Side-chain swaps in a nanobody against a bacterial dehydratase

The target is a bacterial dehydratase: MSRALQVGQELEALTPGPVTRTQLALFAGASGDHNPIHIDLDFARAAGMEDVIAHGMLSMAYVGRMLTDAVPIGNLLEWEVRFVAITPVHARPTCRGTVTAIEDDIATIDVRVVLEDGTTTLTGTAKVLVA

The starting nanobody, numbered sequentially along its chain, is: QVQLVESGGSLVQPGGSLRLSCAASGRTPGIFIMGWFRQAPGKEREFVAAINTYDDSTNYADSAKGRFTLSRDNTKNTVYLQMNSLKPDDTAVYYCAAVYEAFNVGDPRDYAYWGQGTQVTVSS

Modelled complex:
């Protein structure tokens, strides 16, 4: 991973592949988020969707993986996100991060998750220690 | 992608009641949290109440408990805030907010979509 973060730099994007029903089932068990919107097709359709949707926390987990690929986990000082749109099952998310500031050895990184159709599903910021 | 329109703000006397409405439109499927915040002049925006749209569970700020009731109309994507026993301290602009998922329903930073606000004034 790169040592020399600079303002304006893009992190290496993470493209974990399509969200699958098996993945959502496993993530529901592991996370404890058993909301039927992620699991039960009949429930999802009654709620007005074509199919089940991914947990927002799955997208946050992908962002976490991108960040820890770029910096040691001990340097991740804080991290906050908003879930701004749904991620349908079978969607292909891309995680991206942009360094927007570096002050006193702390980099601020704008993070986001974008689907192939251009929809942003997650926005947020992380602060990481750089040395 | 989601628009929120508040209505129902008015001038009322202390002890009075108001019902605020928030209508959501646009890409509303999958919105799990709808909430109300308020902001008085010179103060930070503060949490009032939120409802989880899939099971209708509610959370209230301490200042709202016992006086305010949150409900919704499932057929119209509309959330209602019934405010009873209003006090001068309740004077504020009331904002509707929404998000697909929230870590802390009381934190305005968790909400993605906001209405324009509706003024509530409690005065003699």

Every structure and outcome here is a computed prediction, and none rests on a binding measurement.

1. We begin with Y100F/F103D, both in the binder's CDR3, and get a large predicted loss. In the parent sequence, Y100 lies against the target's V84, A85 and I86, while F103 sits among its M57, M60, V81 and F83. The variant cannot be placed reliably. Putting a charge into that greasy patch is a plausible cause, though the missing tyrosine hydroxyl may also matter.

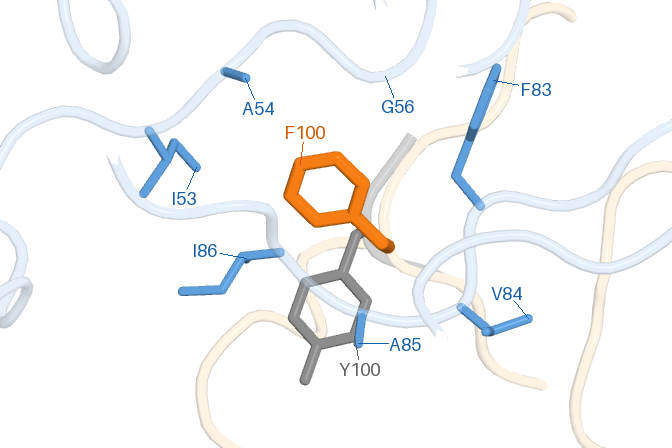
Y100F beside target F83, V84, A85 and I86, with the old side chain gray, the new one orange and the target's residues blue. Here and below, any dashes link polar atoms that lie close in one sampled model; a bond that most other predictions lack is treated as absent in the text.

2. Next comes Y100R/D110V, which ranks far worse, again with no dependable model of the complex. Binder D110 only grazes the target's R82, so Y100 has more contact to lose. A charged, flexible arginine is probably a poor substitute for a ring on a nonpolar surface.

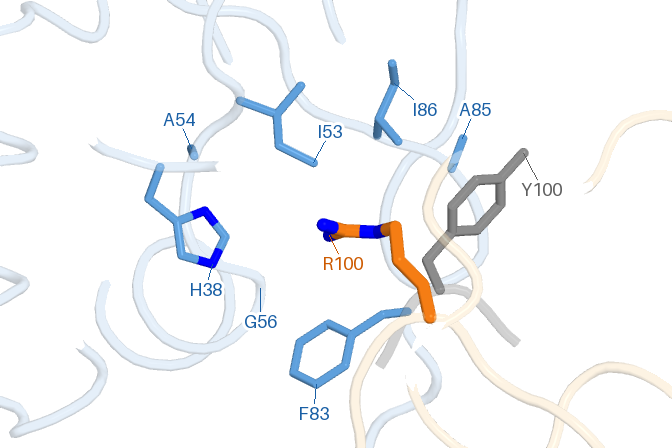
Y100R with target F83, A85 and I86.

3. With E101T/D110E, the result is a predicted loss. Binder E101 sits near the target's D33, an apparently awkward pairing of negative charges, but it also hydrogen-bonds to the backbone of target G56 and rests against F83. The variant's placement is uncertain. Threonine may be too short for that job, although the longer acid at 110 could share the blame.

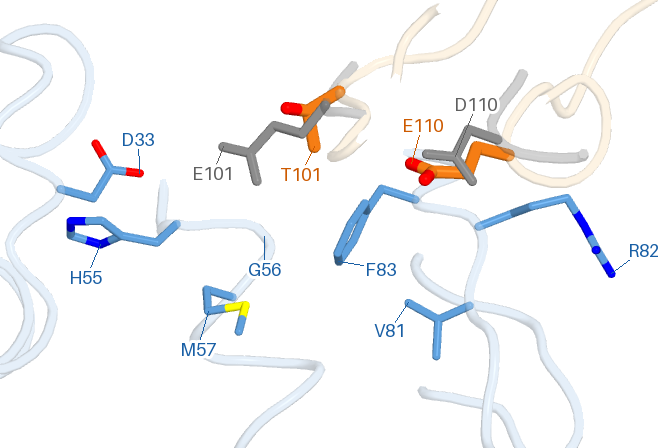
E101T and D110E with target D33, G56, R82 and F83.

4. The pair I31V/D110G ranks better. Position 31, in CDR1, has no persistent target contact before or after, and position 110 still just brushes target R82. The contacts leave the gain unexplained, though glycine might let CDR3 bend more comfortably. Both swaps enter the parent sequence.

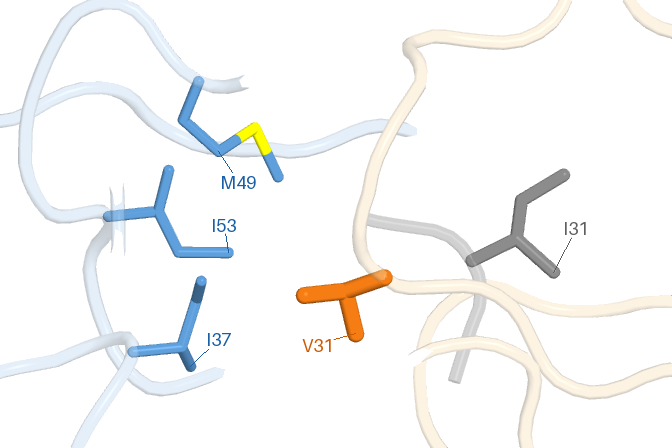
I31V near target I37, M49 and I53.

5. F32L/N52I/F103I brings a predicted gain. Binder positions 32 in CDR1 and 52 in CDR2 make no lasting contact in either form. At 103, isoleucine stays against the target's M57 and M60 but gives up the ring's contact with F83. An aliphatic side chain thus seems adequate beside these methionines, but we cannot say which swap helps. All three are carried forward.

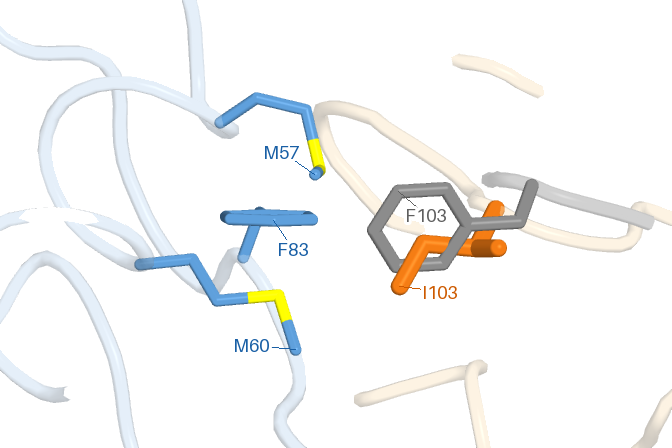
F103I with target M57, M60 and F83.

6. For R27K/I103L, the ranking is essentially unchanged. Lysine in CDR1 drops the arginine's faint contact with target D117 and T119. Leucine keeps target M57 and M60 and reaches F83 as well. That suggests some latitude in the shape of the hydrophobic residue at 103. The parent sequence stays as it is.

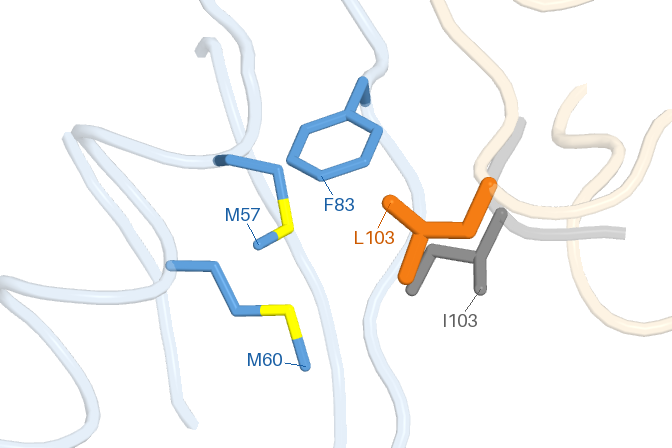
I103L with target M57, M60 and F83.

7. Now V31I/G110E, and the predicted loss is large. Binder V31, which by now touches target M49, loses that contact as isoleucine, while E110 hardly meets target R82. Elsewhere, binder Y54 trades its hydrogen bond to target N35 and its contact with I37 for a contact with P36, and binder Y100 loses a backbone hydrogen bond to target F83. Either swap may be disturbing how the loops sit.

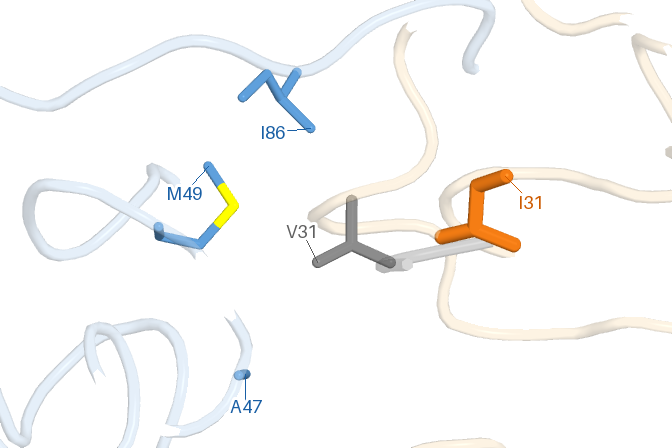
V31I with target A47, M49 and I86.

8. Y54T/Y113W ranks worse. In CDR2, threonine preserves the hydrogen bond to target N35 but loses the ring's packing against N35, I37 and F43. In CDR3, tryptophan touches target V84 but lacks the tyrosine's hydrogen bond to its backbone, and binder A112 loses contact with V84 too. Either tyrosine's removal could account for the drop.

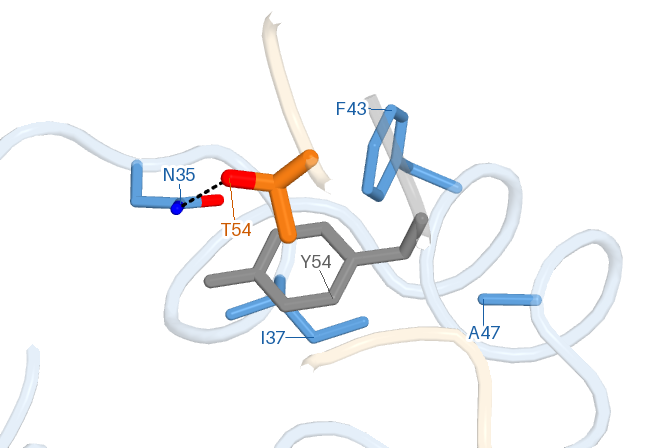
Y54T with target N35, I37 and F43.

9. A predicted gain follows from M34V/N104D. Neither position, in CDR1 and CDR3 respectively, holds a consistent contact before or after. Binder Y54 even loses its hydrogen bond to target N35, so that bond seems dispensable. The contacts offer no reason for the improvement, which may arise within the nanobody. We keep both swaps.

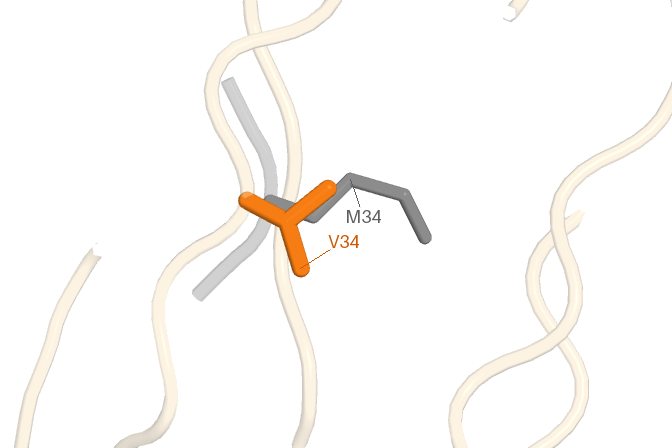
M34V, with no target residue close enough to be drawn.

10. G30M/D56G ranks better. Glycine at binder position 30 scarcely reaches target A47, whereas methionine lies across A47, G48 and M49. A flexible, nonpolar chain plausibly suits this spot where a helix runs into a loop. Binder position 56, in CDR2, stays out of regular contact, but its contribution cannot be separated. Both swaps join the parent sequence.

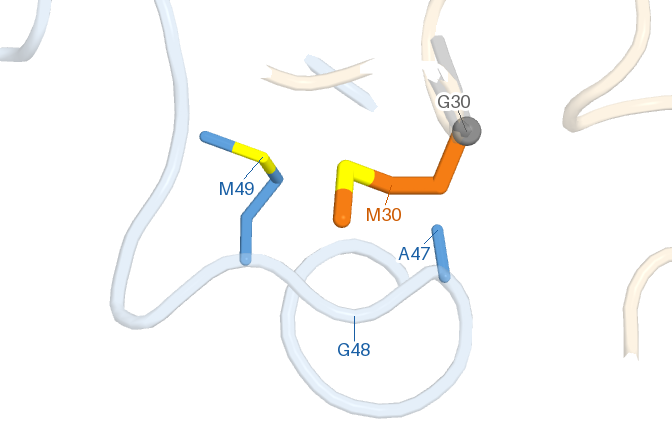
G30M with target A47, G48 and M49.

11. Then we have G110D/Y113M, a large predicted loss with no trustworthy binding position. Methionine has no hydroxyl to reproduce binder Y113's hydrogen bond to the target's V84 backbone. Aspartate returns to 110, where glycine only skims target R82. That acid coexists with Y113 in the starting design, so it may add to the damage without being the whole explanation.

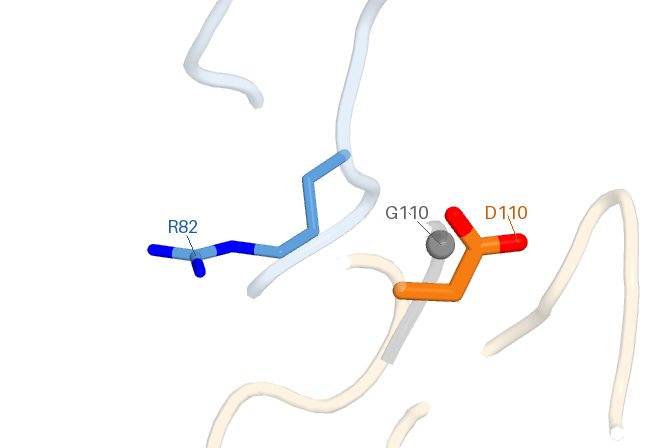
G110D near target R82.

12. M30F/Y54F ranks far worse. F30 retains target G48 but loses A47 and M49, and F54 moves off target I37 and F43 onto N35. Binder D55 loses its hydrogen bond to target N35, and binder E101 loses its contact with target G56 and its bond to the M57 backbone. A rigid ring at 30 or a missing hydroxyl at 54 may unsettle the fit well beyond the swap itself.

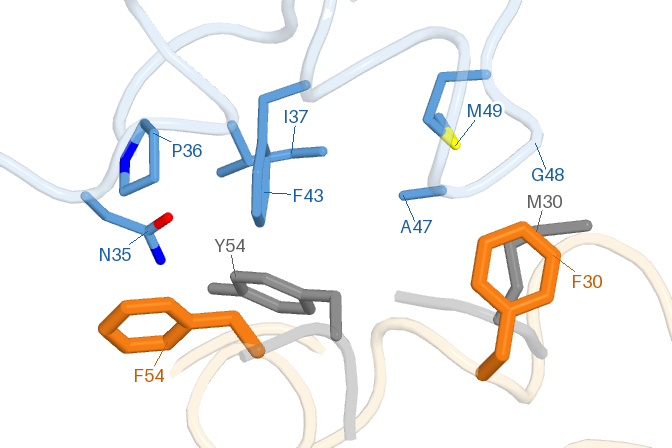
Y54F and M30F with target N35, I37, F43, A47, G48 and M49.

13. R27Y/Y100W gives a large predicted loss. Y27 loses a marginal contact with target T119. W100 still covers target F83 through I86, but the backbone hydrogen bond to F83 is gone and the nanobody shifts. In CDR1, T28 and V31 leave target M49 and M30 leaves G48, while P29, M30 and L32 pick up target A47, I86 and I37, respectively. The larger ring may force this rearrangement, and the new contacts apparently do not compensate.

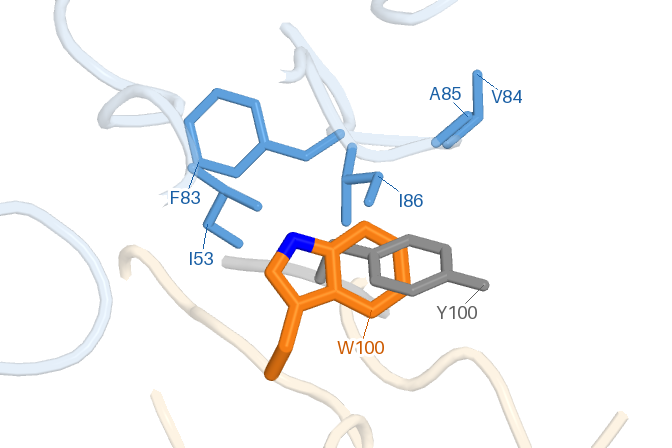
Y100W with target F83, V84, A85 and I86.

14. With Y54H/Y100N, the design ranks far worse and its placement is unreliable. In the parent sequence, Y54 covers target I37 and F43, and Y100 covers F83 through I86. Both replacements are smaller and more polar, and probably less suited to these hydrophobic surfaces.

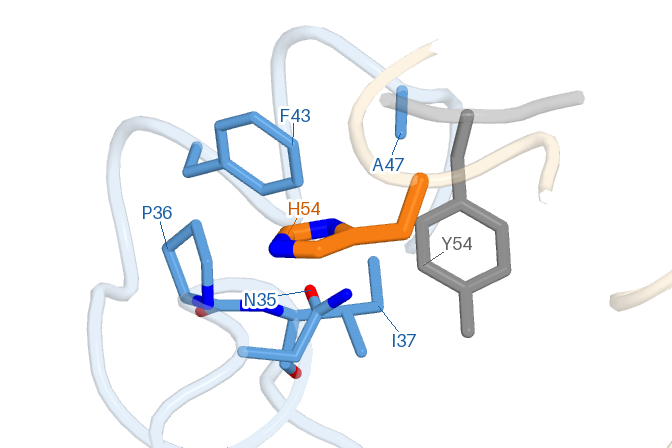
Y54H laid onto the earlier design's pose, with target N35, I37 and F43.

15. V99Y/G110R, both in CDR3, comes out about level. Binder V99 touches target F83, and tyrosine adds I86 along with hydrogen bonds to the A85 and I86 backbone. Arginine replaces glycine's slight brush with target R82 by a contact with F83 and a bond to the V81 backbone. But the nanobody binds in a different pose, so these are not simple additions to the old interface. We retain the parent sequence.

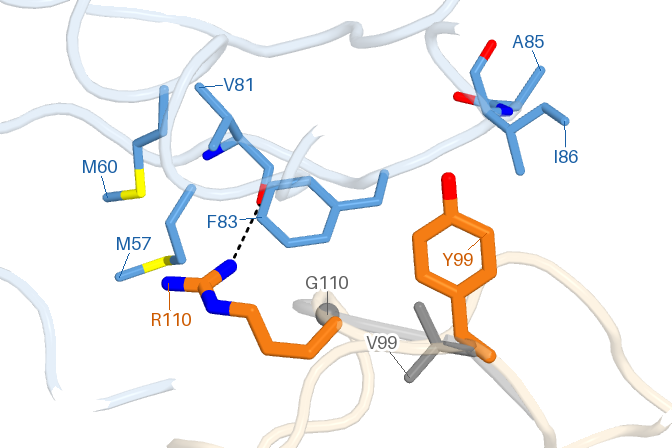
V99Y and G110R with target V81, F83, A85 and I86, the old binder laid onto the new pose.

16. For Y100V/E101S, we see a large predicted loss. Valine still touches target F83 through I86 but lacks the backbone bond to F83. Serine escapes the repulsion from target D33 and keeps the bond to the target's G56 backbone and the F83 contact, yet loses the M57 bond and the packing against G56. Binder Y54 regains target N35, while T28 and V31 lose M49 and M30 loses G48. The shorter side chains seem to hold the interface less well.

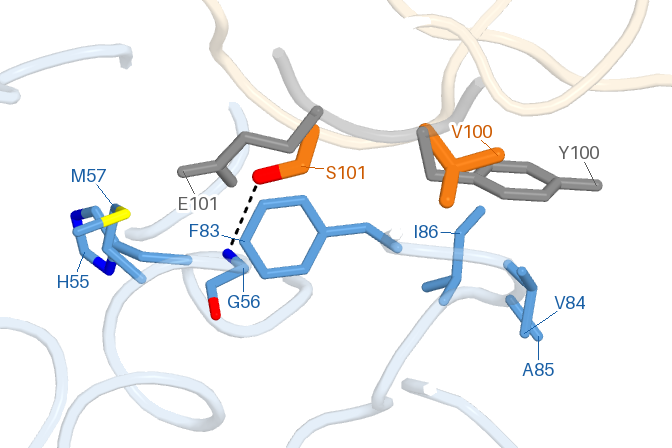
Y100V and E101S with target G56, M57 and F83 through I86.

17. Y100R/E101I ranks far worse, leaving no credible pose to inspect. Arginine again brings charge to the target's F83 through I86 stretch. Isoleucine's side chain cannot accept hydrogen bonds from the backbone of target G56 and M57, as glutamate's can. Both mismatches may contribute.

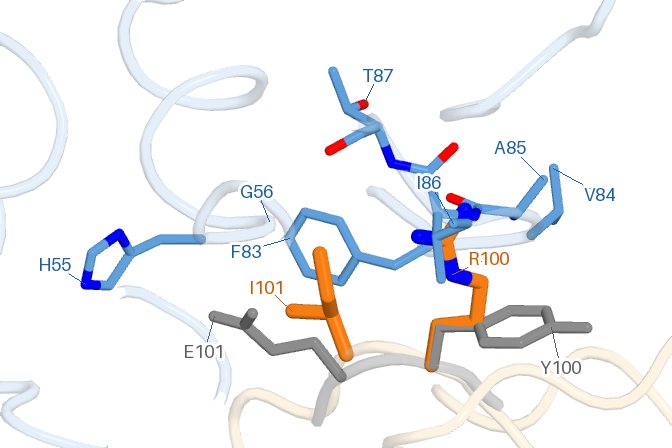
E101I and Y100R laid onto the earlier design's pose, with target G56, F83, V84, A85 and I86.

18. E101Y/Y113L produces a large predicted loss, and the complex cannot be modelled with confidence. A bulky ring probably fits poorly where binder E101 meets the target's G56 and M57 backbone, and leucine cannot supply Y113's hydrogen bond to target V84.

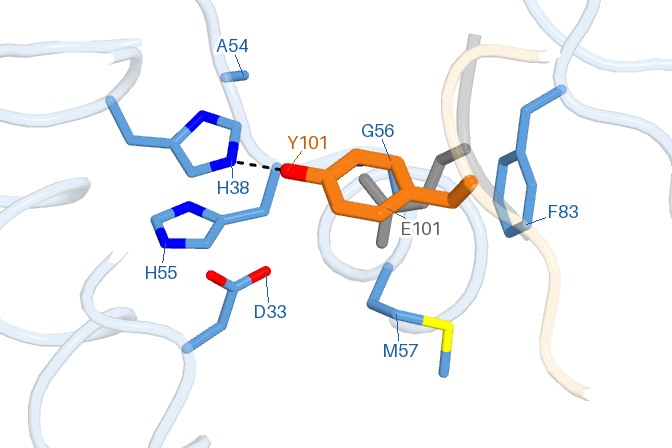
E101Y with target D33, G56, M57 and F83.

The best design is therefore the one from step 10, carrying G30M/I31V/F32L/M34V/N52I/D56G/F103I/N104D/D110G. It ranks far better than the start, and its interface is predicted with confidence.

Its sequence is: QVQLVESGGSLVQPGGSLRLSCAASGRTPMVLIVGWFRQAPGKEREFVAAIITYDGSTNYADSAKGRFTLSRDNTKNTVYLQMNSLKPDDTAVYYCAAVYEAIDVGDPRGYAYWGQGTQVTVSS

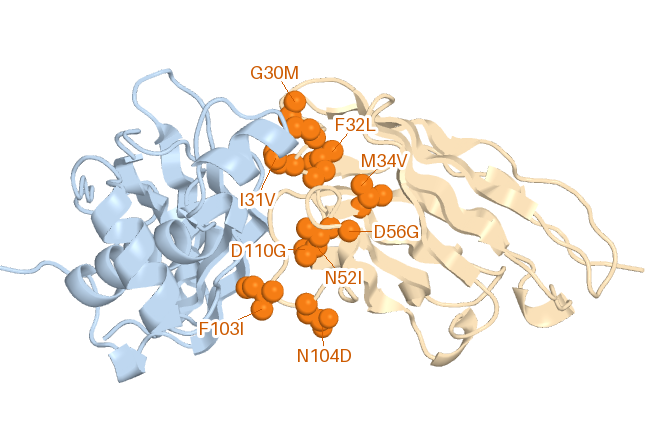
The whole final complex, with the target pale blue, the binder pale orange and side chains that differ from the start as orange spheres.

So what does this target want? The predictions favor a CDR3 that combines nonpolar packing with hydrogen bonds to the target's backbone. They favor tyrosine at binder 100, lying along target F83 through I86 and pairing backbones with F83. At 101 they favor glutamate, reaching the backbone of target G56 and M57 despite nearby D33. Position 103 takes a hydrophobic residue, such as isoleucine or leucine, against target M57 and M60, and 113 prefers tyrosine, bonded to the target's V84 backbone. Binder V99, R109 and A112 support these at target F83, R82 and V84, respectively.

On the other loops, the predictions favor binder Y54 against target I37 and F43, with D55 bonding to target N35. They also favor flexible M30 and compact V31, which join binder T28 around target M49.

They disfavor charge at binder 100 or 103, acids at 110, and replacing Y54, Y100, E101 or Y113, even with a close relative or to relieve an apparent charge clash. Because every step combines swaps, each of these preferences is an inference, and some predicted gains come with no new contact to explain them.